Nanobody substitutions against a SnoaL-like protein

The target was a SnoaL-like domain-containing protein from Myxococcia.

Target sequence: MTPHATLERFFPAMFASDRETLGTLLAKDVIWHVPPFSAERFPDLESREDVVDFLCGAGDAYYEPGSFSLEVEVQAVEEDRAVVLGLMRATTAKGSPYSNRYAFGFRFRDGAICEVWELLDSVHFESQMGSP

Starting nanobody, numbered sequentially along the chain: EVQLVESGGGLVQPGGSLRLSCVGSGRNVFLYTMGWYRQAPGQEPEFLARINFAERADYADSVKGRFTISRDLAKSTVYLQMDYLKPEDTAVYYCNADFKSRGEEAWGQGTQVTVSS

The predicted pose of the binder on its target:
């Protein structure tokens, strides 16, 4: 499976909390680098099982399930690496609209995702989630 | 499997305070919604408080203003600070962990709180 094909399936599976599909797209030893502001609260995720649990389980604390969309603005894929920049939209758990620009870095091994870097505007996130 | 161990129960006089702790162990326990329940003899179990991964808390009306739930995600520990305790707070207090996306729920064995002169 090519990196392009893997990415094409990855975001829809993540937004649908599709554990089975995510398990086929992620390497067993995948590392997920959480945004820096999150690293103060919990560590990077260091196995497929931990990443799938996080992607399928953490969202309900912040967002309405099934409300996610990503408008890809820039995607570049070169050999075993990729970068995706886009506008993420969702509904917060309180029912308010959420939007933020995200960047994702990817590394692939044999077409499976083996490393992810997640970045977002933390001030913009906090203004919509953690501030009154 | 997630396992939960409560501590901090005991005997306290009316108007006193106690802090309960619940240490979770197991895979990804920090993702669980953590909660406290209590049950007095002959009574139905009563929800008290819960706190999710985003550290948002909900309280039963009966304890709002007197009890405070908090958590330390890095230590996989949830706390219940109980202030202005009354004899009617006497019960066994249970920690609960719930991970809806996996359909998993776990309970501690309970810790006794007794409020008496």
């Amino acid at each position: 499976m090519t990196p392009h094909a893997t990415l094409e399936r990855f975001f829809p599976a993540m937004f649908a909390s599709d554990r089975e599909t995510l398990g086929t797209l992620l390497a067993k030893d995948v590392i997920w680098h959480v945004p820096p502001f999150s690293a103060e609260r919990f560590p990077d995720l260091e196995s497929r099982e931990d990443v799938v649990d996080f992607l399928c389980g953490a969202g309900d604390a912040y967002y309405e399930p099934g409300s996610f969309s990503l408008e890809v603005e820039v995607q570049a894929v070169e050999e075993d690496r990729a970068v995706v920049l886009g506008l993420m939209r969702a509904t917060t758990a309180k029912g308010s609209p959420y939007s933020n620009r995200y960047a994702f870095g990817f590394r692939f091994r044999d077409g499976a995702i083996c490393e992810v870097w997640e970045l977002l505007d933390s001030v913009h996130f906090e203004s919509q989630m953690g501030s009154p | 499997e997630v396992q939960l161990v409560e501590s901090g129960g005991g005997l306290v006089q009316p108007g006193g305070s106690l802090r309960l702790s619940c240490v979770g162990s197991g895979r990804n326990v920090f993702l669980y919604t953590m909660g406290w329940y209590r049950q007095a003899p002959g009574q139905e179990p009563e929800f008290l408080a819960r706190i999710n991964f985003a550290e948002r808390a909900d309280y039963a009306d009966s304890v709002k203003g007197r009890f405070t739930i908090s958590r330390d995600l890095a230590k996989s520990t949830v706390y219940l600070q109980m202030d202005y305790l009354k004899p009617e707070d006497t019960a066994v207090y249970y920690c609960n962990a719930d991970f809806k996306s996996r359909g998993e729920e776990a309970w501690g064995q309970g810790t006794q709180v007794t409020v008496s002169s």

All structures and outcomes here are model predictions, and experiments might show something different.

Round 1 combined the CDR2 substitutions F53M and R56F. The nanobody's F53 lay against target F42, F54, A58, A61 and Y62, while R56 hydrogen-bonded to the target's M129 backbone and sat beside K94. Predicted binding surpassed that of the starting design, making this variant the incumbent. M53 traded target Y62 for G57, and F56 met A93 and K94. Removing the repulsion between arginine and lysine may have helped, though neither substitution was tested alone.

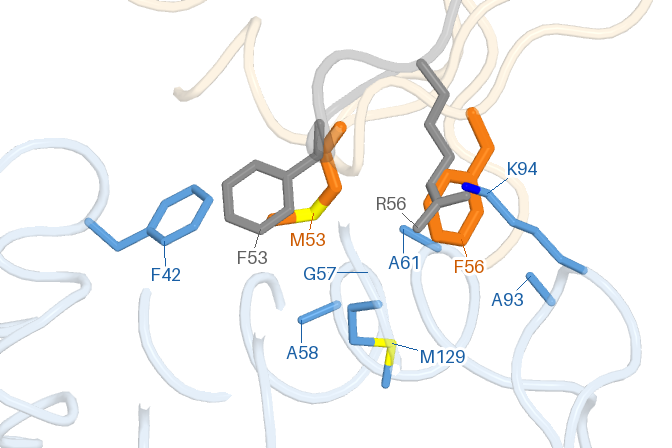
F53M and R56F near target F42, A58, A61 and K94, with old side chains gray, new ones orange and target residues blue. The close-ups each come from a single predicted structure, whose polar contacts are dashed; only those that persist from model to model count as bonds in the text.

Round 2 introduced L31Y in CDR1, A57T in CDR2 and D98Y in CDR3. Only L31 had steady contacts, with target D53 and F54. The modelled interaction became stronger, and all three were kept. Y31 also reached target P43 and D50, and the nanobody's R27 and R102 gained salt bridges to target E49. Tyrosine plausibly suited this partly aromatic, partly acidic surface. T57 and Y98 made no lasting contact, but shedding an aspartate might also have helped against an acidic site.

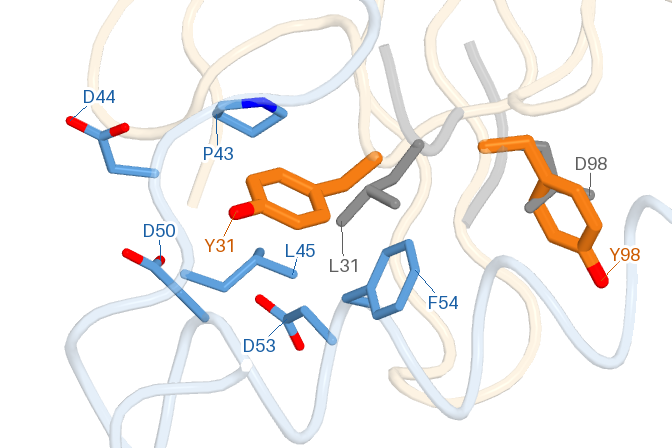
L31Y and D98Y, with target P43, D50, D53 and F54.

Round 3 tried Y31S, M53L and F99N. Besides the Y31 contacts just described, these put in play M53 against target F54, G57 and A58, and F99 against target D53 and G57. The model suggested that recognition was severely hindered, and the incumbent stayed. No reliable pose emerged, perhaps because two large rings had given way to small polar groups.

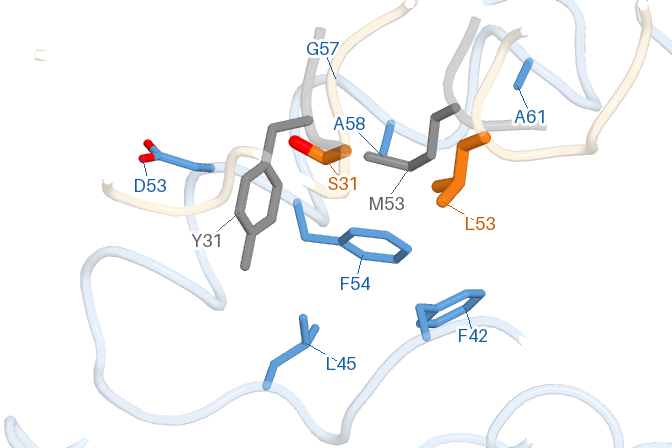
M53L and Y31S near target F42, D53, F54 and A58.

Round 4 brought R27Y, A54N and S101T. R27 formed salt bridges with target E49, D50 and D53, A54 rested against target A61 and Y62, and S101 hydrogen-bonded to target R19. The calculations indicated that complex formation was strongly disfavored, so none was retained. The variant could not be placed with confidence. Losing the arginine's charge was one possible cause, and crowding at the two small positions another.

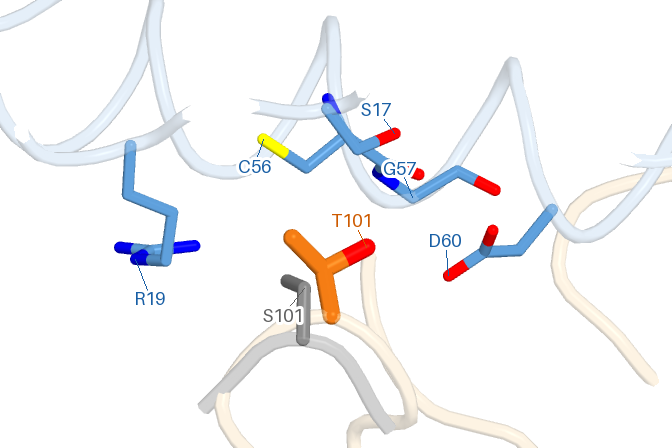
S101T, laid onto the earlier design's pose, near target R19, C56 and D60.

Round 5 made the single CDR3 substitution F99M, where the ring had touched target D53 and G57. Its predicted effect on binding was favorable, and this became the incumbent. M99 kept only the D53 contact, but the nanobody's Y31 now reached target L45, and R102 lay along target R19. A flexible side chain may have let its neighbors settle more closely.

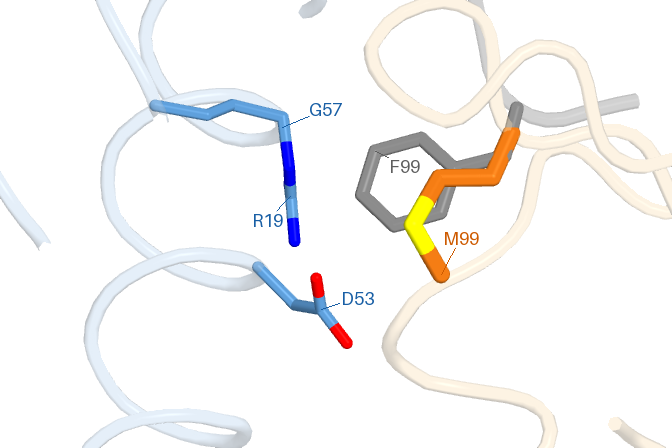
F99M with target R19, D53 and G57.

Round 6 paired Y31F with S101G. Y31 contacted target L45, D50, D53 and F54, while S101 touched target C56 and held its hydrogen bond to R19. Predicted binding trailed far behind the incumbent's, and the pair was dropped. F31 preserved the tyrosine's contacts and added P43, whereas G101 only grazed R19, and the nanobody's R102 lost its hold on target R19 and E49. That pointed toward the missing serine, although the tyrosine hydroxyl could also have mattered.

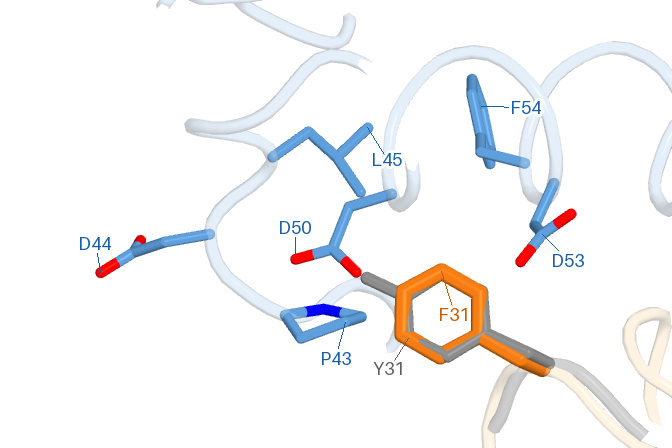
Y31F beside target P43, L45, D50, D53 and F54.

Round 7 tested F30H and Y31L in CDR1. F30 nestled against target F42, P43 and F54, next to the patch covered by Y31. The computed interaction was much weaker, leaving the incumbent in place. H30 retained only target F42, L31 gained F42 but gave up L45 and D50, and the nanobody's R27 lost its bridge to D53. The smaller side chains probably covered this surface less well.

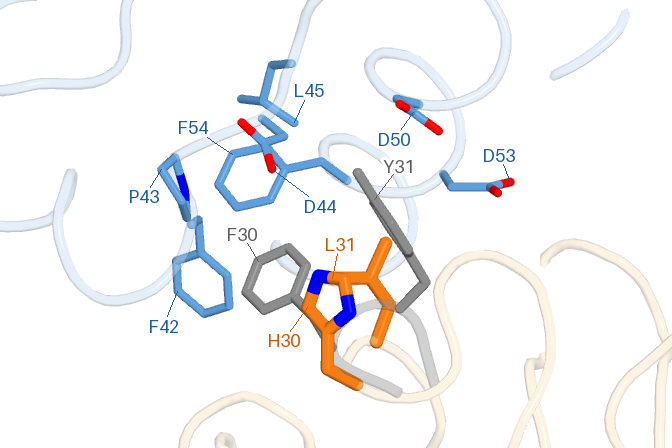
Y31L and F30H near target F42, P43, L45 and F54.

Round 8 used F30V and M53V, replacing residues that both touched target F54. The model suggested greatly impaired recognition, and both were discarded. V30 merely brushed target R41, and V53 contacted only F42. The nanobody's N28 gained hydrogen bonds to target D50 and D53, but these apparently could not compensate for valines too short to reach F54.

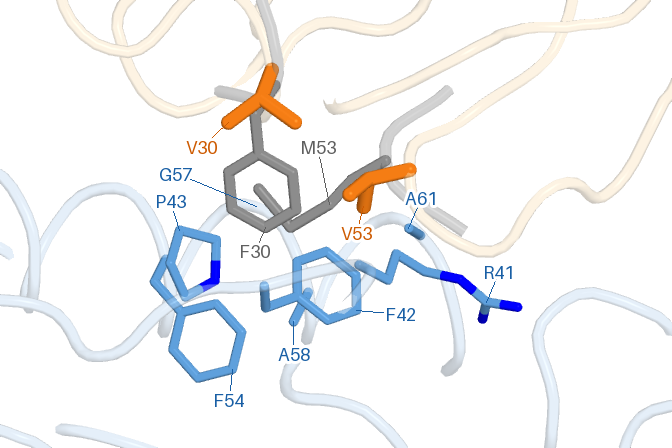
M53V and F30V near target R41, F42, F54 and A58.

Round 9 combined R27F and F56S. In the incumbent, R27 touched target E49 and formed salt bridges with D50 and D53, while F56 now rested on target P132. The calculations strongly disfavored this complex, and the incumbent stood. Neither new residue held a steady contact, so the loss of charge pairing, nonpolar contact or both was the likely cause.

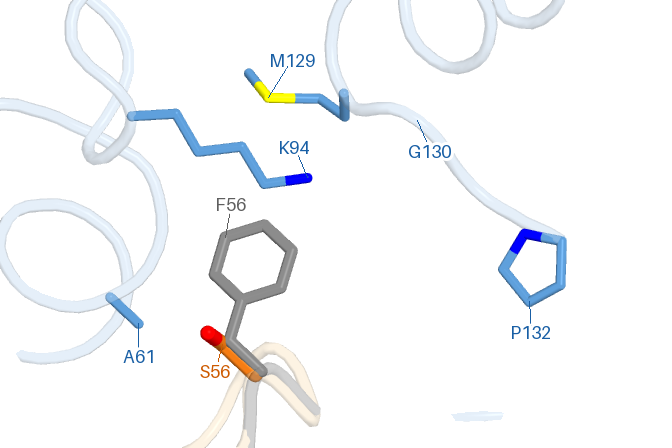
F56S near target K94, M129 and P132.

Round 10 changed just Y32F, at a CDR1 position without steady target contact. The predicted effect was unfavorable, and tyrosine was retained. F32 also stayed clear of the target, yet the nanobody's R27 lost its contacts with target E49, D50 and D53. The hydroxyl may have supported the loop's conformation from within.

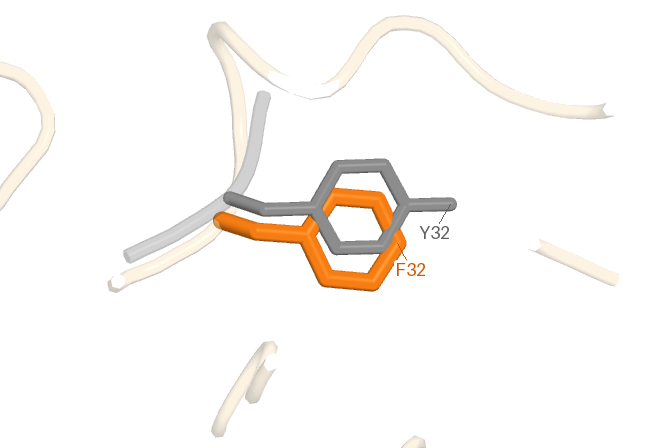
Y32F, with no target residue close enough to be drawn.

Round 11 tried N52K in CDR2, where the asparagine touched target A61. Modelled binding fell below the incumbent's, so N52 stayed. The lysine touched the same alanine and gained no salt bridge; the contacts alone did not explain the decline.

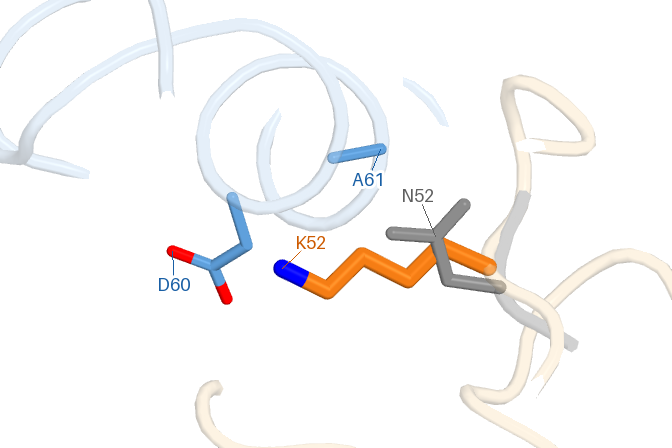
N52K beside target D60 and A61.

Round 12 introduced R27S, Y31P and F56G. R27 had engaged the target's acidic cluster, Y31 the surface from L45 to F54, and F56 the proline at 132. The predicted interaction was far weaker, and the variant was set aside. It had no dependable pose. Three large side chains had gone at once, and proline and glycine may also have disturbed the loops.

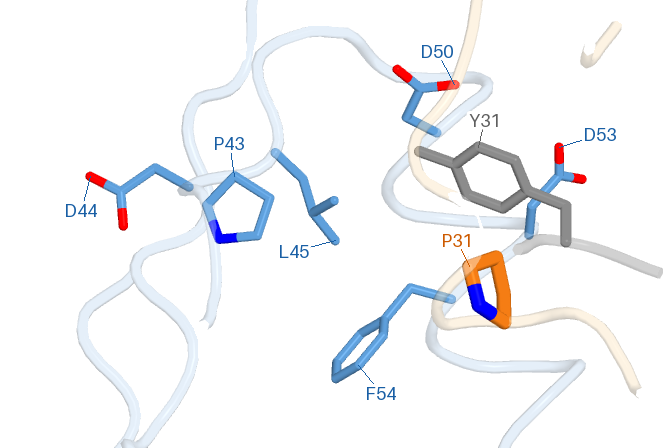
Y31P near target L45, D50, D53 and F54.

Round 13 paired R27A with Y31H, at positions that both contacted target D50 and D53. The model suggested that recognition suffered badly, and the incumbent remained. Again no convincing pose was found. Alanine could not form the arginine's salt bridges, and histidine offered less surface than tyrosine, but their effects could not be separated.

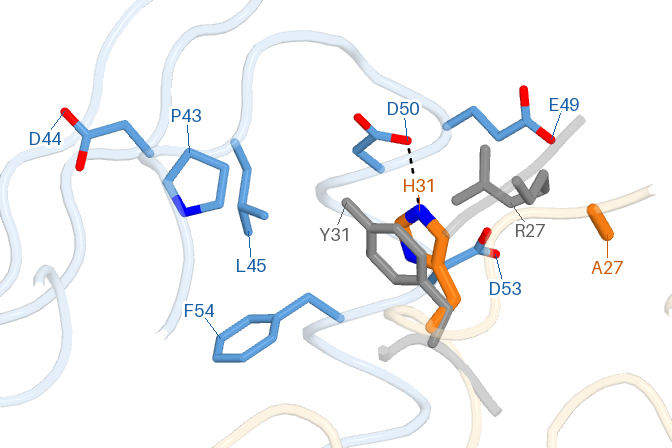
Y31H and R27A near target E49, D50, D53 and F54.

Round 14 tested R102P in CDR3. R102 formed salt bridges with target E49 and D53, while lying against the like-charged R19. The calculations indicated that complex formation was heavily disfavored, so arginine was kept. P102 touched only target R19, while the nanobody's R27 lost E49 and D50 and its F30 lost F54. The bridges had probably outweighed the nearby repulsion, and proline may also have reshaped the loop.

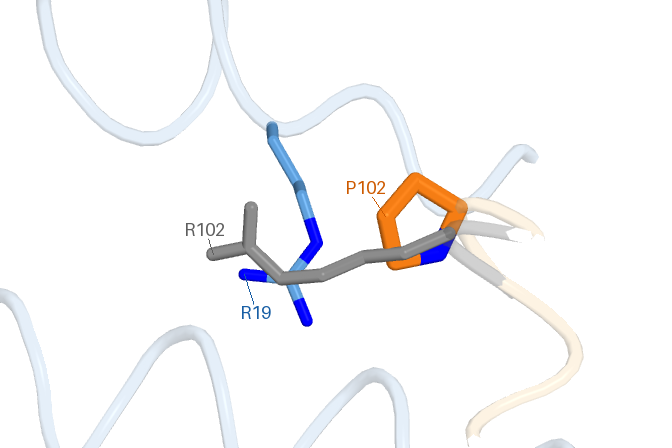
R102P near target R19, with the old binder laid onto the new pose.

Round 15 combined F30H, F56E and S101N. F30 had contacted target F42, P43 and F54, F56 target P132, and S101 target R19 and C56. The predicted effect was highly unfavorable, and none was adopted. No trustworthy pose resulted. More polar groups may have been poor replacements for the two rings, and asparagine may have been too large for the serine's site.

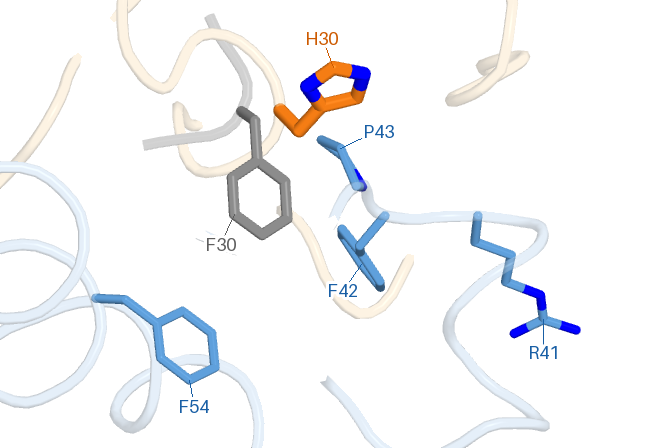
F30H near target R41, F42, P43 and F54.

The best design overall was the round 5 incumbent, carrying L31Y, F53M, R56F, A57T, D98Y and F99M. Its interface was modelled with confidence, and its predicted binding was far better than that of the starting nanobody.

Final sequence: EVQLVESGGGLVQPGGSLRLSCVGSGRNVFYYTMGWYRQAPGQEPEFLARINMAEFTDYADSVKGRFTISRDLAKSTVYLQMDYLKPEDTAVYYCNAYMKSRGEEAWGQGTQVTVSS

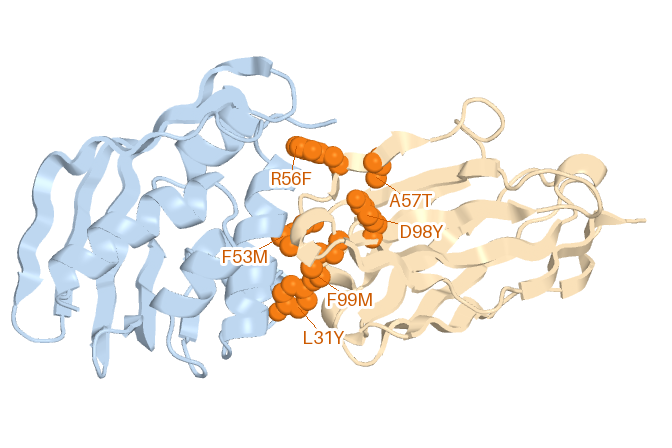
The final complex, with the target pale blue, the binder pale orange and side chains that differ from the start as orange spheres.

Against this target, the predictions favored positive charge beside broad nonpolar contact. The nanobody's R27 and R102 paired with the target's acidic E49, D50 and D53, while its F30, Y31 and M53 supplied large or long side chains around target F54. Elsewhere on the nanobody, the preferred residues were a small hydrogen-bonding serine at 101 facing target R19, a flexible methionine rather than phenylalanine at 99, and an uncharged ring at 56 near target P132. N52 and A54 covered target A61, and Y32 was worth keeping even without direct contact.

The predictions argued against removing either arginine, shrinking the side chains around target F54, or placing lysine at nanobody position 52. The evidence was most direct for nanobody positions 32, 52, 99 and 102, which were changed singly; the other preferences were inferred from combined substitutions.